The target is a bacterial N-acetyltransferase.

Target sequence: MSTDHPGVEVSTDEAKSRYVATLNGDPVGFAAYERSGDTIVFTHTVVDEELEGQGVGSTLIRHALDDSRLRRLTVVPECEFVVAFIEDHPEYRDLTG

Starting minibinder sequence: NLSEEEKEKLYEYLMEEAMKRAKSLSRILINFMLKVPEFELNIDRGIIVFAEAMVKERGFSPDRIYRLLRKSFPPRYFKAILEAYKIAKAIQQ

All structures here, and every gain, loss or lack of change in affinity, are computed estimates rather than measurements.

The first step puts glutamate in place of Pro37, a residue in the binder's second helix that only grazes target Lys16. Predicted affinity rises sharply, and the replacement is carried forward. Glu37 forms a hydrogen bond with target His44. Elsewhere, binder Leu68 comes to rest against target Glu49, while the backbone of binder Met33 loses its hydrogen bond to target Arg18. The gain could come from the new contacts or from freeing the helix of proline, which restricts the backbone and lacks an amide hydrogen.

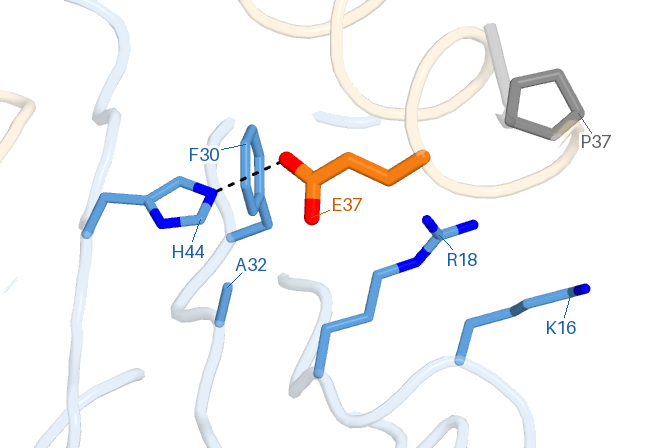
Glutamate (orange) in place of binder Pro37 (gray), with target residues including Lys16, Arg18 and His44 in blue. The close-ups each come from a single predicted structure, whose polar contacts are dashed; the discussion ignores those that don't recur across predictions.

Next comes aspartate in place of Glu40, a binder loop residue with no stable target contact in the best design so far. The calculation favors the change, and Asp40 is kept. The shorter side chain retains the negative charge but finds no steady partner either, so the contacts do not explain the improvement.

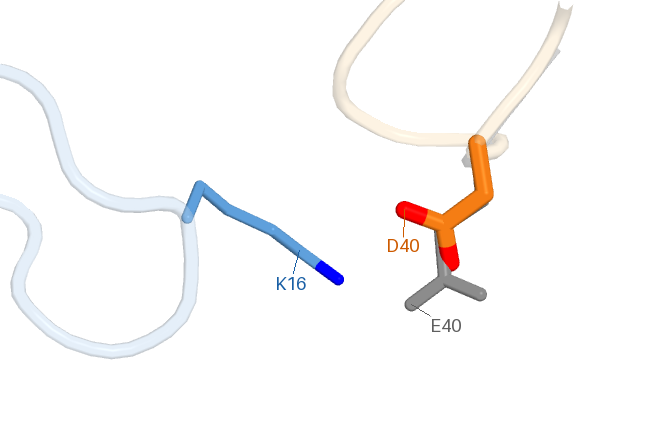
Aspartate in place of binder Glu40, shown with target Lys16.

Leucine is tried in place of binder Glu37, which lies against target His44 and hydrogen-bonds to it. The predicted effect is strongly negative, so glutamate stays. Leu37 trades His44 for target Phe30, which binder Ile30 now touches too. Binder Glu38 leans on target Lys16 but loses its backbone hydrogen bond to it. A branched, nonpolar side chain may fit poorly at this partly polar site and disturb its neighbors.

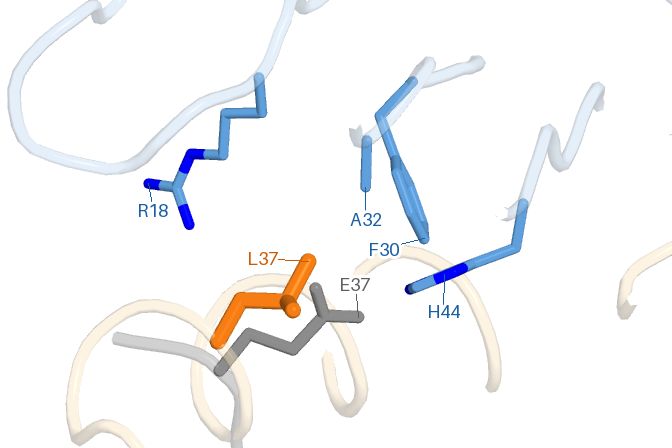
Leucine in place of binder Glu37, with target Arg18, Phe30, Ala32 and His44.

Threonine goes in place of Ile30, which reaches from the binder's second helix to target Pro27, Val28 and Gly29 in one stretch of chain and Val46, Val47 and Asp48 in another. The replacement is predicted to be highly deleterious and is dropped. The variant cannot be placed reliably on the target, leaving no new contacts to read. Threonine is branched like isoleucine, but is probably too small and polar for this largely hydrophobic patch.

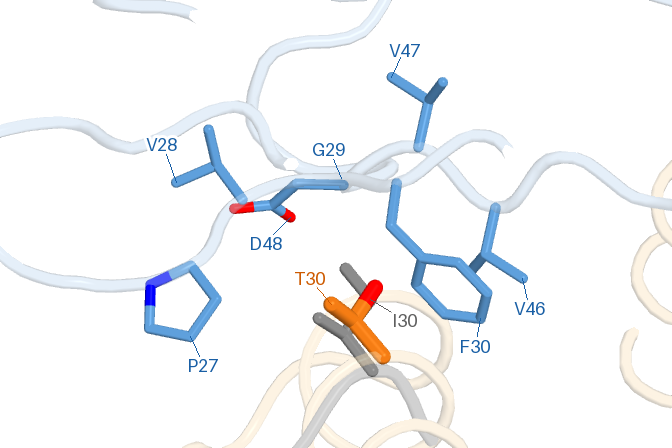
Threonine in place of binder Ile30, with target Pro27 through Phe30 and Val46 through Asp48.

The following step places glycine in place of Pro74, in the loop after the binder's fourth helix, where the ring touches target Thr43, His44 and Glu78. This is expected to enhance affinity, and Gly74 joins Glu37 and Asp40 in the best design so far. Glycine makes a backbone-to-backbone hydrogen bond with Thr43, in a target strand. Binder Pro75 now meets target Glu78, binder Tyr77 meets target Thr43, and binder Asp40 gains a salt bridge to target Lys16, although binder Leu34 loses touch with target Val20. Glycine's flexibility and amide hydrogen plausibly let the loop pair with the strand.

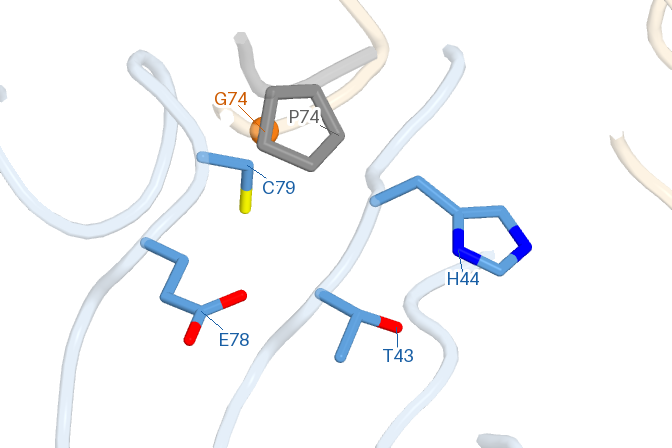
Glycine in place of binder Pro74, with target Thr43, His44, Glu78 and Cys79.

Serine is tested in place of binder Ile30, which still spans target Pro27 to Gly29 and Val46 to Asp48. Predicted affinity falls steeply, and isoleucine is retained. Ser30 reaches only Val46, and binder Ser72 loses its own contact with that target valine. The small polar side chain seems to leave most of the patch uncovered.

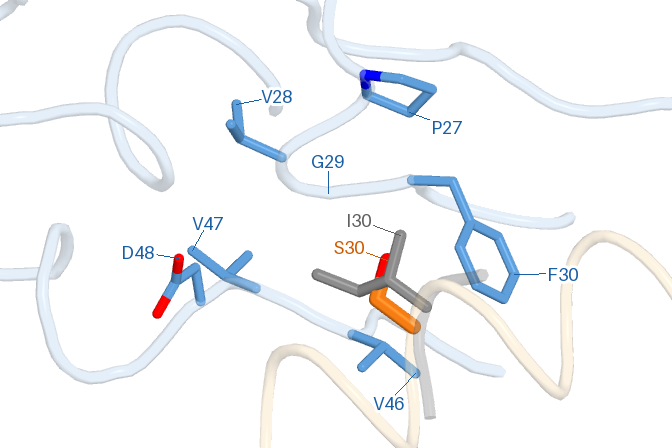
Serine in place of binder Ile30, with target residues including Pro27, Val28 and Val46.

Glycine in place of binder Glu37 removes the side chain that contacts and hydrogen-bonds to target His44. The change is predicted to be neutral, and Glu37 remains. Gly37 merely brushes target Lys16 and Arg18, while binder Ile43 picks up a contact with His44. The hydrogen bond therefore looks dispensable, which suggests that the first step's gain owes much to removing proline.

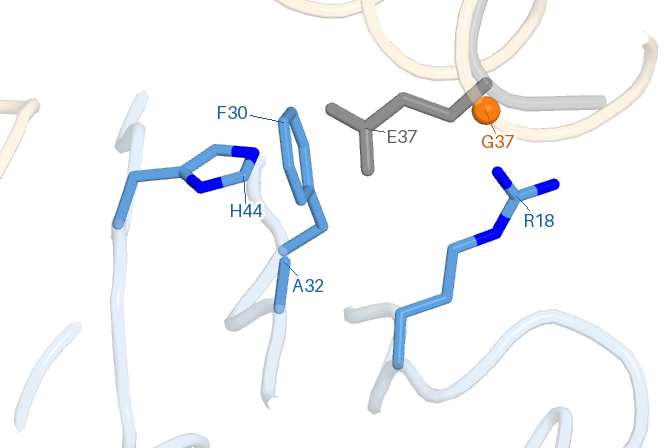
Glycine in place of binder Glu37, with target Arg18, Phe30, Ala32 and His44.

Phenylalanine in place of binder Glu37 exchanges that same partner of target His44 for an aromatic ring. The calculation disfavors it, and it is not kept. The ring lies against target Arg18, Phe30, Ala32 and His44. Binder Leu34 regains target Val20, but binder Lys71 parts from target Phe81. Since glycine also lacks the hydrogen bond and is tolerated, nonpolar bulk is the likelier problem, despite the wider contact.

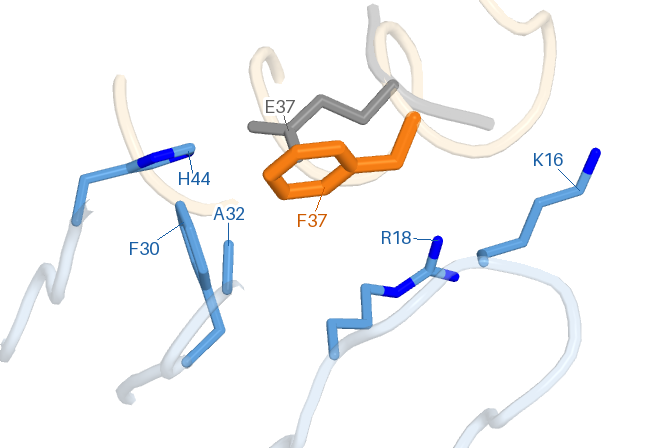
Phenylalanine in place of binder Glu37, with target residues including Arg18, Phe30 and His44.

Histidine goes in place of Leu34 in the binder's second helix. The leucine nestles among target Arg18, Pro27 and Phe30, and its backbone hydrogen-bonds to Arg18. This replacement is expected to reduce affinity greatly, so Leu34 stays. His34 preserves the interactions with Arg18 and adds target Val20, but lets go of Pro27 and Phe30. A flat, polar ring is probably a poor substitute for leucine against these hydrophobic residues.

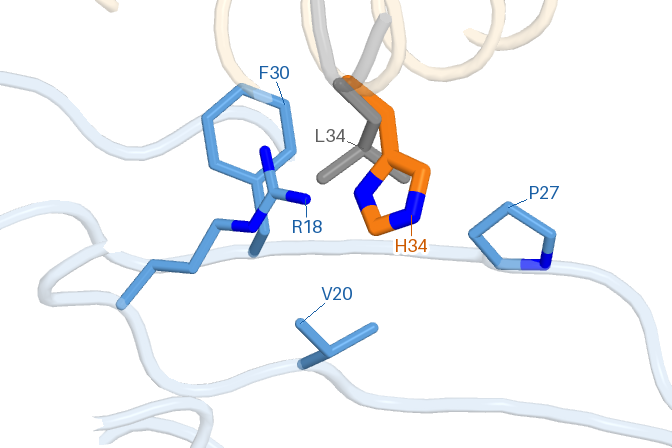
Histidine in place of binder Leu34, with target Arg18, Val20, Pro27 and Phe30.

On the same helix, tyrosine is tried in place of binder Asn31, which has only a glancing contact with target Pro27. Predicted affinity is essentially unchanged, and the best design so far stands. Tyr31 settles against Pro27, a common pairing for aromatic rings, but the extra contact apparently adds little.

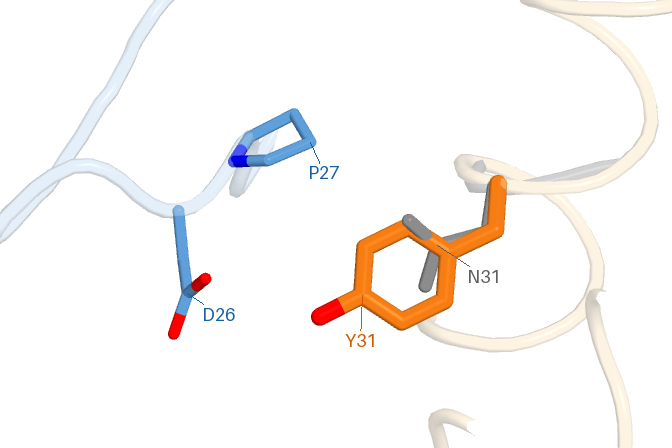
Tyrosine in place of binder Asn31, with target Asp26 and Pro27.

Another step sets tyrosine in place of binder Ile30, the residue covering target Pro27 to Gly29 and Val46 to Asp48. It is heavily disfavored by the calculation and is discarded. Tyr30 touches target Pro27 through Phe30 and Val46, but no longer Val47 or Asp48. Target Phe30 gains a contact with binder Glu37 and loses binder Met33, while binder Leu34 gives up both target Pro27 and its backbone hydrogen bond to target Arg18. The large ring seems to displace its neighbors. Taken with threonine and serine, this points to a site that needs both the size and the nonpolar character of isoleucine.

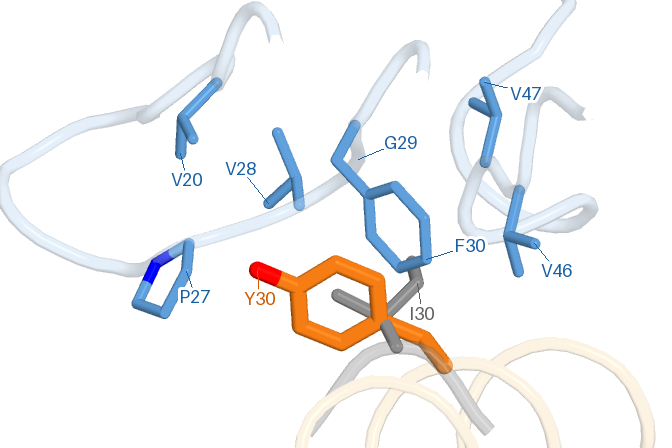
Tyrosine in place of binder Ile30, with target residues including Pro27, Phe30, Val46 and Val47.

Phenylalanine is introduced in place of Met33, which extends from the binder's second helix to target Phe30. The predicted effect is neutral, and methionine is retained. Phe33 rests on the same target ring, suggesting that either hydrophobic side chain can supply this contact.

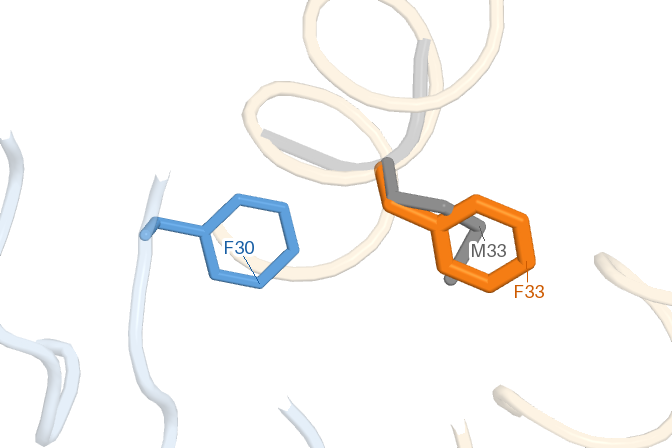
Phenylalanine in place of binder Met33, shown with target Phe30.

In the binder's fourth helix, histidine goes in place of Leu68, which lies against target Glu49. The calculation has no clear preference, so Leu68 remains. His68 keeps the contact and adds a hydrogen bond to Glu49. That bond may do little more than repay the cost of taking both polar groups out of water.

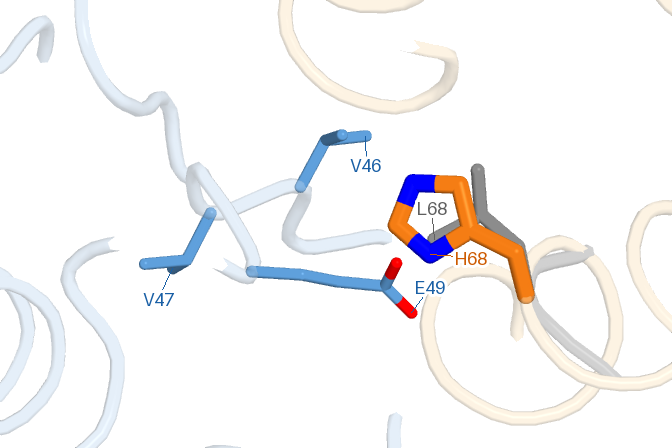
Histidine in place of binder Leu68, with target Val46, Val47 and Glu49.

Isoleucine is tested in place of Arg27, a residue of the binder's second helix that touches target Asp48 and forms a salt bridge with it. Predicted affinity holds about level, and the replacement is not adopted. Ile27 still contacts Asp48, but the salt bridge is gone, as is the hydrogen bond from binder Ser26 to that aspartate. These polar links may contribute little on balance, or the nonpolar contact may offset their loss.

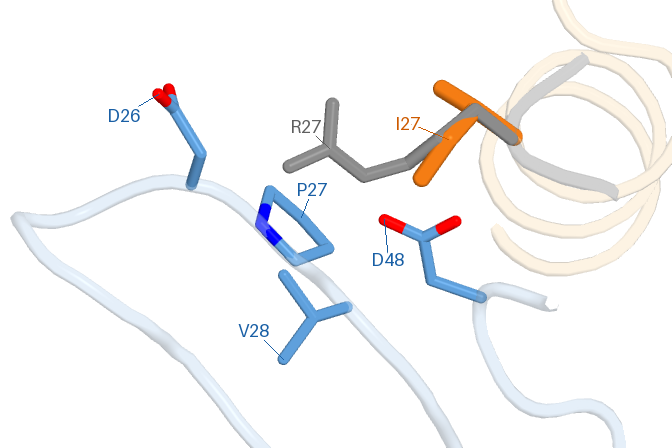
Isoleucine in place of binder Arg27, with target Asp26, Pro27, Val28 and Asp48.

Tyrosine is then put in place of binder Glu37, which sits against target His44 and shares a hydrogen bond with it. The change is predicted to be deleterious, and Glu37 is kept. Tyr37 also hydrogen-bonds to His44 and presses against target Arg18, Ala32 and His44, while binder Leu34 picks up target Val20. Preserving the bond does not rescue an aromatic ring here, which supports the inference that large, mostly nonpolar side chains suit the position poorly.

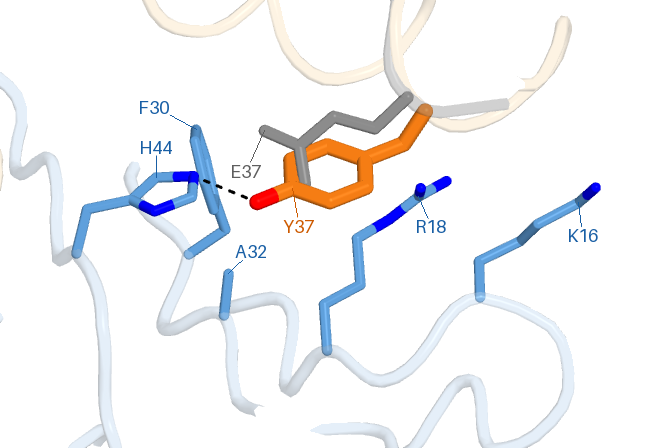
Tyrosine in place of binder Glu37, with target residues including Arg18, Ala32 and His44.

One residue along the helix, serine goes in place of binder Glu38, whose backbone hydrogen-bonds to target Lys16. This is expected to leave affinity much as it is, so Glu38 stays. Ser38 maintains the backbone bond and adds a hydrogen bond to target Arg18. The existing contact needs no particular side chain, which probably accounts for the tolerance.

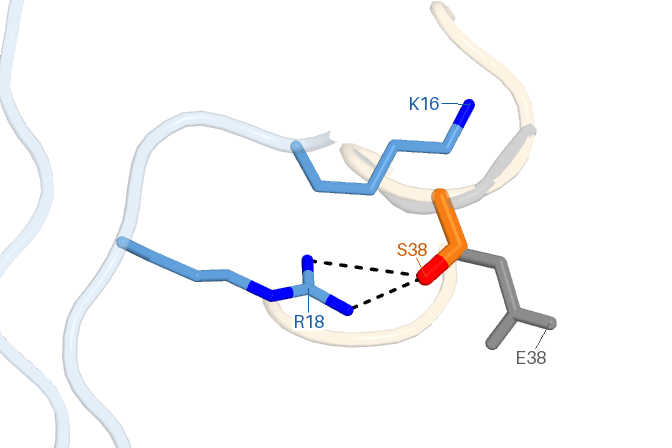
Serine in place of binder Glu38, with target Lys16 and Arg18.

Glutamate in place of Lys9 reverses a charge in the binder's first helix, at a position without any lasting target contact. The replacement is predicted to be neutral and is not carried forward. Glu9 does not engage the target either, as fits a position away from the interface.

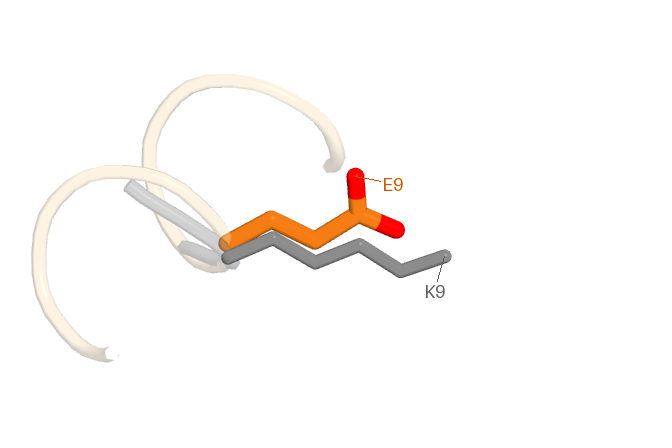
Glutamate in place of binder Lys9, with no target residue near enough to show.

Glutamine is tried in place of binder Glu38, which holds target Lys16 through a backbone hydrogen bond. Predicted affinity neither rises nor falls appreciably, and glutamate remains. Gln38 keeps that bond, lies along Lys16 and hydrogen-bonds to target Arg18. As with serine, the added interactions seem to bring no net benefit, perhaps because they come at the price of a negative charge near these basic residues.

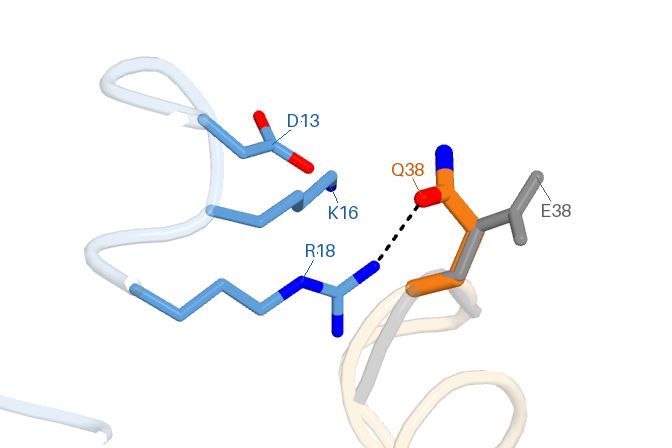
Glutamine in place of binder Glu38, with target Asp13, Lys16 and Arg18.

The best design overall carries glutamate in place of Pro37, aspartate in place of Glu40 and glycine in place of Pro74. The calculation strongly favors it over the starting design, and its interface is modelled with confidence.

Final sequence: NLSEEEKEKLYEYLMEEAMKRAKSLSRILINFMLKVEEFDLNIDRGIIVFAEAMVKERGFSPDRIYRLLRKSFGPRYFKAILEAYKIAKAIQQ

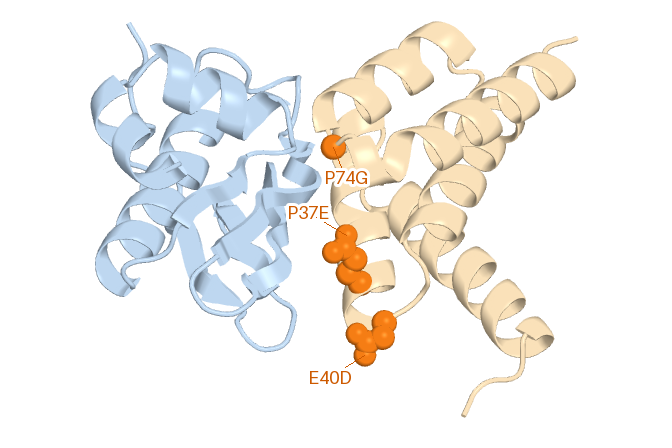
The whole final complex, with the target in pale blue, the binder in pale orange and the side chains that differ from the start as orange spheres.

Against this target, the predictions favor a hydrophobic center on the binder's second helix: isoleucine at position 30, spanning target Pro27 to Gly29 and Val46 to Asp48, and leucine at 34, against target Arg18, Pro27 and Phe30. Beside them, binder position 33 accepts methionine or phenylalanine. Position 37 does best with glutamate or glycine, and glycine at 74 is favored, apparently because it lets the loop backbone bond to target Thr43. Aspartate is preferred to glutamate at binder position 40, for reasons the contacts leave open. Positions 9, 27, 31, 38 and 68 tolerate the replacements tried, and extra hydrogen bonds from 38 or 68 bring no predicted gain. The predictions argue against serine, threonine or tyrosine at binder position 30, histidine at 34, leucine or an aromatic ring at 37, and proline at either 37 or 74.